Client: The target is a helix-turn-helix transcriptional regulator from Escherichia coli.

Target sequence: MNTNPNILTIREVAELTGISVGSIRRYIGKPDTNLFPMPFTERGKKLLWHRHEIEEWMNRPRGERLK

Starting antibody Fv, numbered sequentially along each chain: VH: EVQLVQSGAEVKKPGSSVKVSCKASGGSFRSSYFSWVRQAPGQGLEWMGGYLVVLKRANYAQKFQGRVTITADESTSTAYMELSSLRSEDTAVYYCARSDLNSGSDSLGGLAGFEYWGQGTLVTVSS VL: DIQMTQSPSSLSASVGDRVTITCRASQSIYDFLNWYQQKPGKAPKLLIYDASNLQSGVPSRFSGSGSGTDFTLTISSLQPEDFATYYCQQTFAYPYTFGQGTKLEIK

Backbone model:
């Protein structure tokens, strides 16, 4: 299924972060809030993230996750 | 149910090192952030650092940078804190505390508060 | 480092009293503020997370409010088991600093 471990699907992001798929969809649906890293793929395409961006976000203290 | 059980009290000489263990049961060990918090006799709480198990990354308070190492072993569900170059002012009760990625507000990736605490480990540093 | 200052340092009160304890951060921490209760010889217990959210299993007489730099823990009707030391903690930035504590004693 996933042939590149540095590229994450929404399910893999949910597993890594502990955030539900539903919550991730809500956050990225409101991009101006900056609550969660945006996928790098264009709207209407399969949602994909760079692993390093998710991991970097997770390692910040909670207050610094707000960009 | 989540439980954190720490290793027993230790008496150490100045200049030596101590390694305290924190055995976790219940919940998902991989999705945990383990913090170490100390409390000198009659004093308040001081965060020393923490370890995000899934990323295998530690963050340390600058005061302890270079003297503290925080790790975890997924195969034994055990977190560790090692403090080197001990001084008498390091005499304290050392707590492990756990935050879960799935707890608190989903919008910020959990880790809201330190929900679970070990019983504490007294480390006495004296000659 | 973000400094957390609690007021008062100690407080005497009677069972049934309404008690308030305050916590001030040296810079805005938004709502990333937790409250803990600690009894002698015991580990701290989480009461309130993110300024105002009551932790599961904590009695509803405990409440938290505030944002930015000024935060309050309120016990609406003090019970005998509430005599303890209370700590605030910020989780906005590393290191996760605690206030110096407020000791709540029986009058």

Consultant: All structures and effects on binding here are computed predictions, not laboratory measurements.

Client: With H: and L: marking the antibody's heavy and light chains, and target residues unprefixed, how does H:D106P/H:G110K/L:D50I fare?

Consultant: The modelled interface deteriorates sharply, and no reliable pose emerges. In the starting design, our reference, CDR-H3 hydrogen-bonds to S23 and Y27 through H:D106 and to R62 through H:G110, while L:D50 in CDR-L2 forms a salt bridge with R62. Isoleucine cannot supply that charge, and lysine may repel the arginine.

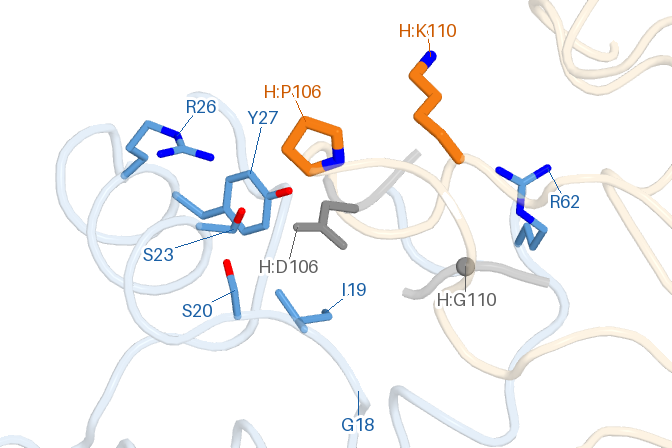
H:D106P/H:G110K laid onto the earlier pose near S23, Y27 and R62, with old side chains gray, new ones orange and target residues blue. In every panel, a dashed line is a polar contact in that particular model; only those that persist from model to model count as bonds in the text.

Client: What about H:S107F/L:F32R/L:F92L?

Consultant: It ranks about level, so the reference stays. H:F107 loses serine's contacts with Y27. In CDR-L1, L:R32 packs against G63 and L66 but puts positive charge beside R62. L:L92 still touches G63 without the old backbone hydrogen bond. New bonds from L:T91 to G63 and L:Y96 to R62 may compensate.

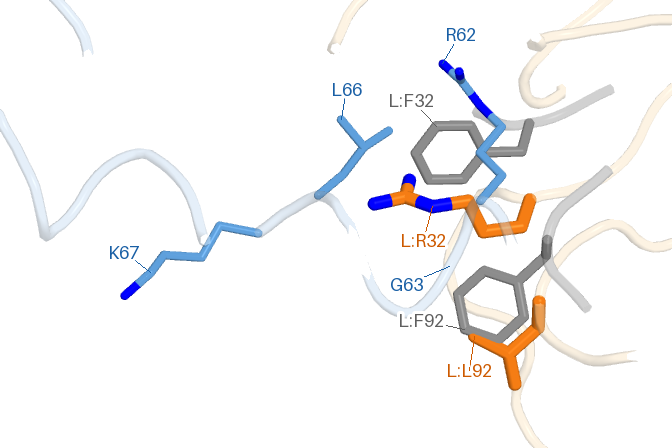
L:F32R/L:F92L beside R62, G63 and L66.

Client: And H:R57L/H:S107L/L:T91D?

Consultant: This candidate is less likely to bind, by the model, and has no dependable pose. Leucine cannot reproduce the salt bridge from H:R57, in CDR-H2, to E55, a plausible cost. H:S107 contacted Y27 and L:T91 only grazed P61 through G63, but their replacements cannot be judged separately.

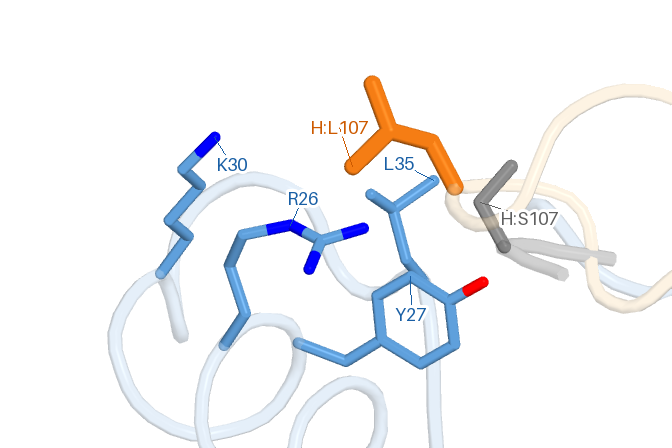
H:S107L near Y27 and L35.

Client: How does H:R57N/H:N102R/H:G109D do?

Consultant: It comes out far behind in the prediction, with no trustworthy placement. The charge pairing with E55 is again removed. H:N102 only brushed G18, and H:G109 lay near I19 and W57, greasy neighbors that may suit aspartate poorly.

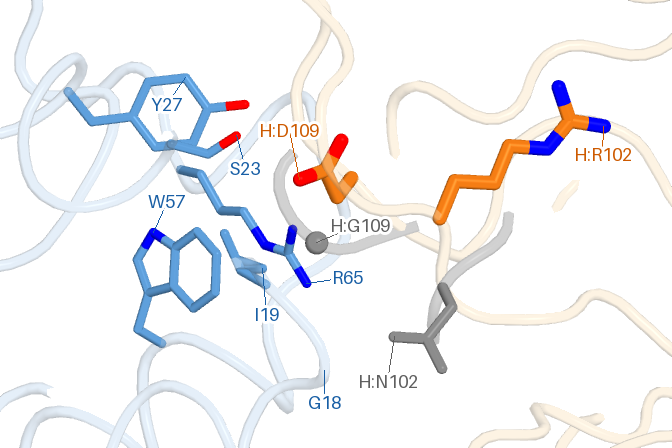
H:N102R/H:G109D near G18, I19 and W57.

Client: What happens with H:L52I/H:G110Q/L:A93S?

Consultant: Predicted affinity increases, making this the reference. Packing at H:52 moves from M58 to N59, H:Q110 lies against R62 in place of glycine's backbone bond, and L:S93 remains peripheral. Elsewhere, H:D106 gains a salt bridge with R26, and H:L108 packs against Y27 and L35. That resettling of CDR-H3 may outweigh a few lost contacts, though no single substitution can be credited.

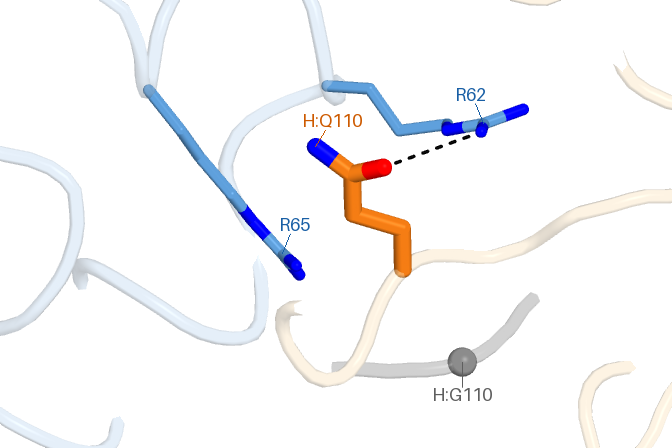
H:G110Q beside R62 and R65.

Client: From there, what does H:L55K/H:N59S/L:D50A do?

Consultant: It ranks far lower, and the model cannot place it with confidence. H:L55 rested on E55, M58 and N59, a helix surface that probably suits leucine better than charged lysine. H:N59 made little contact, while alanine at L:50 removes the acidic partner of R62.

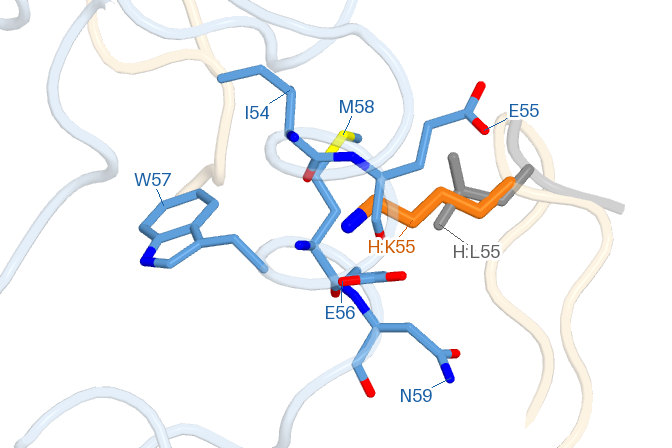
H:L55K laid onto the earlier pose beside E55, M58 and N59.

Client: And H:S105L/L:Y94M/L:Y96D?

Consultant: Predicted affinity decreases steeply. H:L105 gains a backbone hydrogen bond to Y27, which serine barely reached. In CDR-L3, however, L:M94 keeps P61 but loses tyrosine's bond to the N59 backbone, and L:D96 lets go of P61. Aromatic rings pack well against proline, so losing both probably matters.

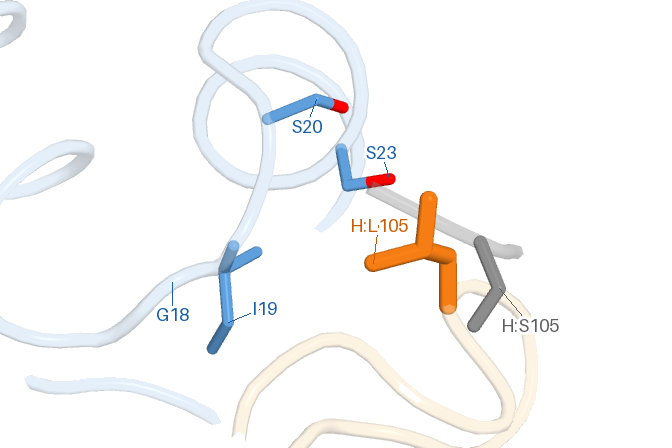
H:S105L near I19, S20 and S23.

Client: What of H:S107F/H:A112Q/L:D50W?

Consultant: The modelled interface deteriorates badly. H:F107 trades slight contact with Y27 for packing on L66, but neither H:Q112 nor L:W50 holds the target. R62 loses its salt bridge and its hydrogen bonds to H:L111 and L:T91. Three different replacements of L:D50 have now accompanied large setbacks, suggesting that its charge matters.

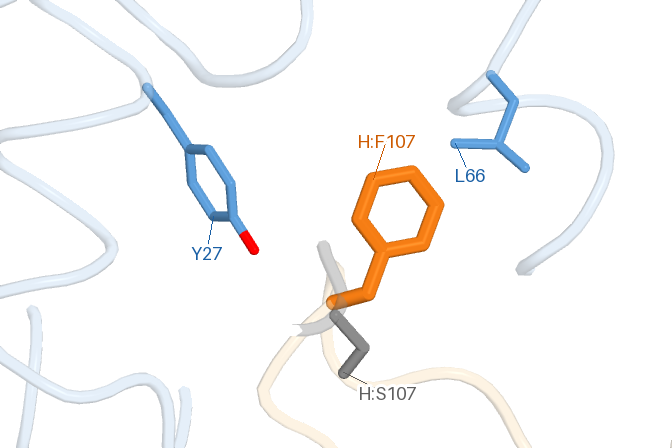
H:S107F with Y27 and L66.

Client: How about H:S107I/L:F32L/L:T91D?

Consultant: Predicted affinity is essentially unchanged, and the reference stands. H:I107 reaches a hydrophobic patch of Y27, L35 and W57, L:L32 preserves packing on R62, and L:D91 turns a hydrogen bond with R62 into a salt bridge. Losses may cancel these gains: H:D106 leaves R26, H:L108 leaves L35, and L:Y96 leaves P61.

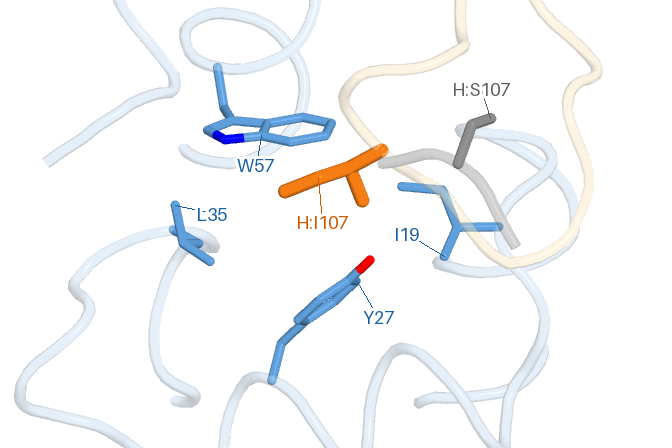
H:S107I near Y27, L35 and W57, with the old binder laid onto the new pose.

Client: And H:S107Q/H:A112D/L:F92L?

Consultant: The candidate falls far behind in the prediction. H:Q107 and H:D112 only skim Y27 and R62, like their predecessors. L:L92 loses the backbone bond to G63, and L:T91 its bond to R62, though H:R57 gains a salt bridge with E56. Since L:F92L also appeared in a level candidate, these contacts explain the drop only partly.

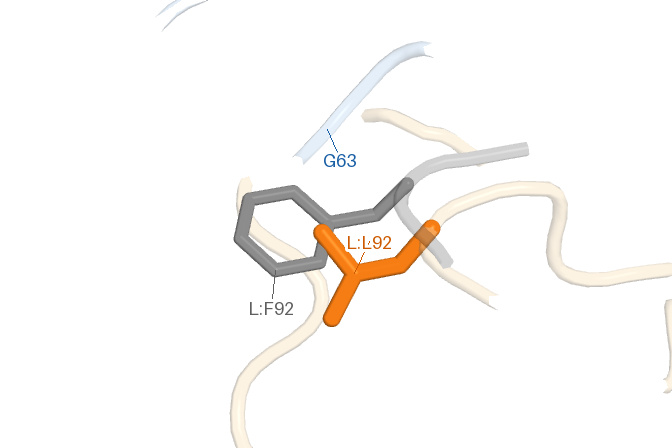
L:F92L beside G63.

Client: What does H:L101H/H:S105Q/L:T91M give?

Consultant: It ranks higher and becomes the reference. H:H101 barely reaches T17, as leucine did, H:Q105 has no lasting contact, and L:M91 gives up threonine's hydrogen bond to R62. H:R57 gains a salt bridge with E56, but so did the previous candidate, so the contacts leave this result unexplained.

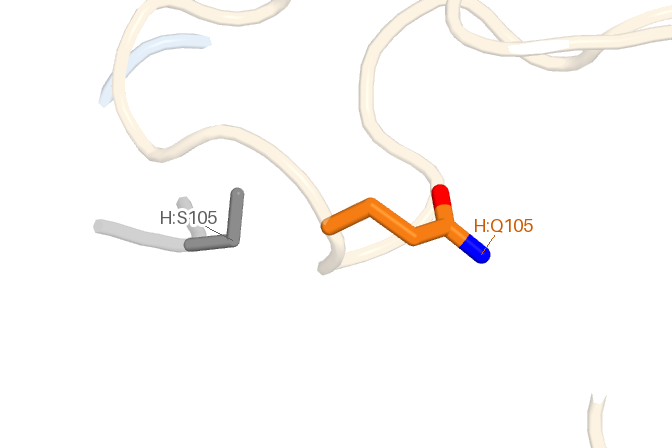
H:S105Q with the old binder laid onto the new pose and no target residue close enough to draw.

Client: How does H:R57S/H:D106T/L:F32Q compare?

Consultant: By the model, it is much less likely to bind. H:S57 hydrogen-bonds to N59 but forfeits the salt bridge with E56. H:T106 barely meets R62, where aspartate had no stable contact. L:Q32 bonds to R62 but abandons G63 and L66, and L:Y30 also loses L66. The new hydrogen bonds seem poor compensation for the lost charge pairing and packing.

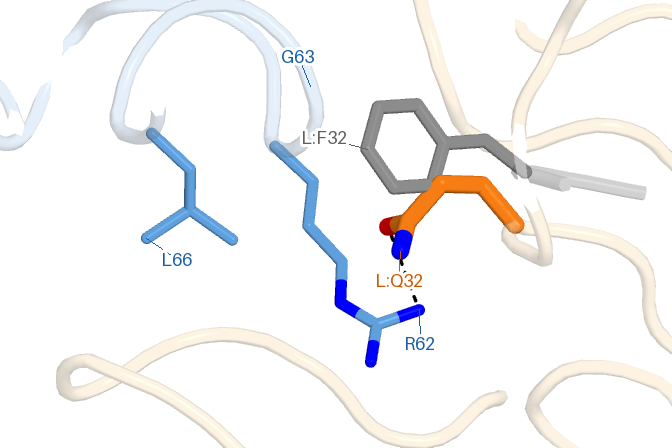
L:F32Q beside R62, G63 and L66.

Client: And H:L108I/H:Q110Y/L:F32Q?

Consultant: Predicted affinity decreases greatly. H:I108 extends its packing from Y27 to W57, R65 and L66, while H:Y110, like glutamine, hardly touches R62. L:Q32 again exchanges phenylalanine's broad packing for a hydrogen bond to R62, and L:Y30 again leaves L66. The repetition suggests that the light chain's hold on L66 matters.

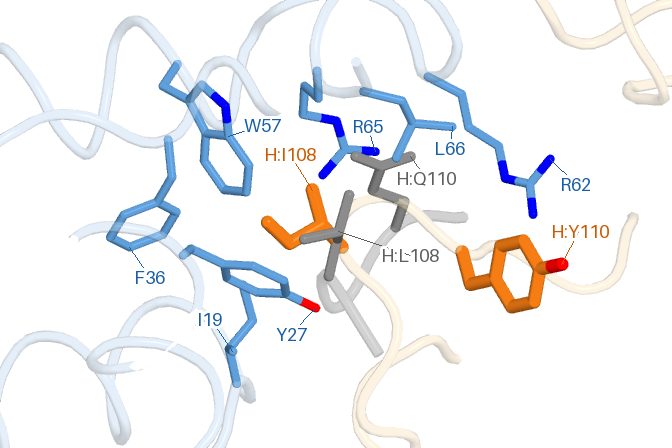
H:L108I/H:Q110Y near Y27, W57, R65 and L66.

Client: What about H:Q110G/L:Y30R/L:F32L?

Consultant: The modelled interface improves, and this becomes the reference. Where tyrosine packed on L66, L:R30 hydrogen-bonds to the backbone of G63 and L66; arginine's long reach and several donors suit exposed carbonyls. L:L32 retains packing on R62 and L66. The restored H:G110 makes no steady contact, but H:D106 bonds to Y27, L:M91 packs on R62 and L:Y94 on R60. The credit belongs to the combination.

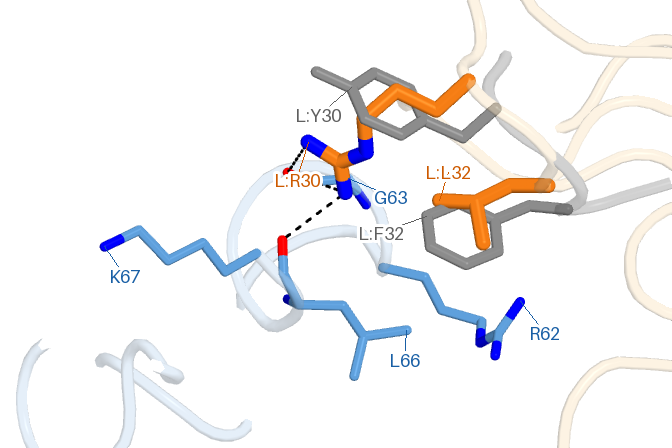
L:Y30R/L:F32L beside R62, G63 and L66.

Client: And H:I52N/L:R30Y/L:Y94Q?

Consultant: It ranks much lower, and the pose shifts. H:N52 loses isoleucine's packing on N59, and L:Y30 swaps the backbone bonds for packing on L66. L:Q94 keeps P61 but loses R60 and the bond to N59. L:M91 and L:Y96 also release R62, so the loosening appears to spread beyond the substituted positions.

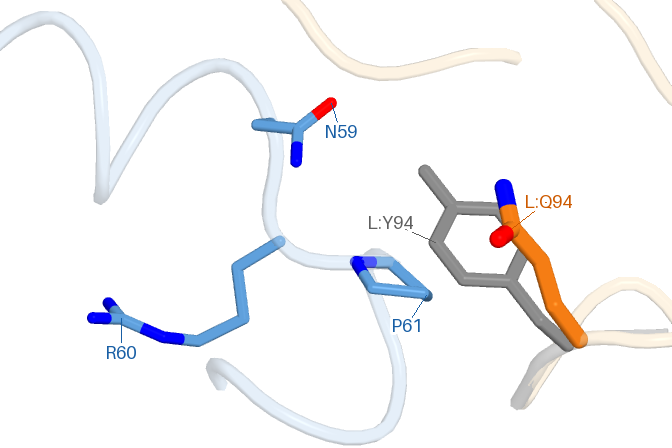
L:Y94Q beside N59, R60 and P61.

Client: Which design is best overall?

Consultant: The reference established by H:Q110G/L:Y30R/L:F32L, which ranks far above the start and has a confidently predicted interface. It carries H:L52I/H:L101H/H:S105Q/L:Y30R/L:F32L/L:T91M/L:A93S, with H:110 back at glycine.

Its sequence: VH: EVQLVQSGAEVKKPGSSVKVSCKASGGSFRSSYFSWVRQAPGQGLEWMGGYIVVLKRANYAQKFQGRVTITADESTSTAYMELSSLRSEDTAVYYCARSDHNSGQDSLGGLAGFEYWGQGTLVTVSS VL: DIQMTQSPSSLSASVGDRVTITCRASQSIRDLLNWYQQKPGKAPKLLIYDASNLQSGVPSRFSGSGSGTDFTLTISSLQPEDFATYYCQQMFSYPYTFGQGTKLEIK

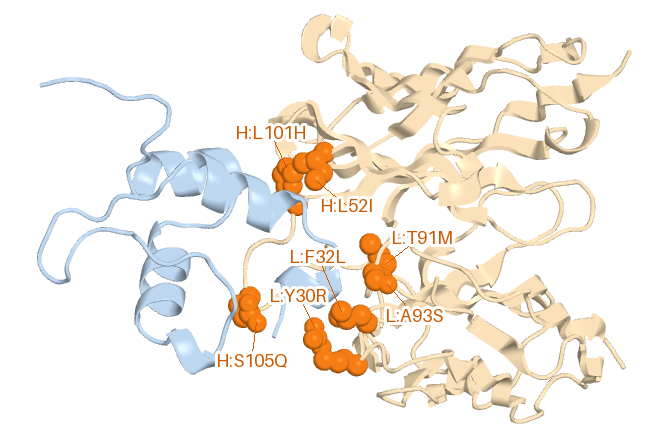
The whole final complex, with the target pale blue, the binder pale orange and side chains that differ from the start as orange spheres.

Client: So what does this target want from a binder?

Consultant: The predictions favor a grip on the stretch from E55 to L66, centered on R62. They favor aspartate at L:50 to pair with that arginine, with nonpolar L:L32 and L:M91 packing alongside. The tyrosines at L:94 and L:96 cover P61 and bond to the nearby backbone. L:F92 meets G63, and arginine at L:30 reaches the backbone of G63 and L66.

On the heavy chain, they favor hydrophobic side chains at H:52, H:54 and H:55 against L16, M58 and N59, and arginine at H:57 facing E55 or E56. H:D106 adds a backbone bond to Y27, but extra CDR-H3 packing does not reliably raise predicted affinity.

The predictions argue against replacing L:D50, H:R57 or L:Y94, and against glutamine at L:32. Each change accompanies a lower ranking whenever it appears, although always alongside other substitutions, so its individual cost remains an inference.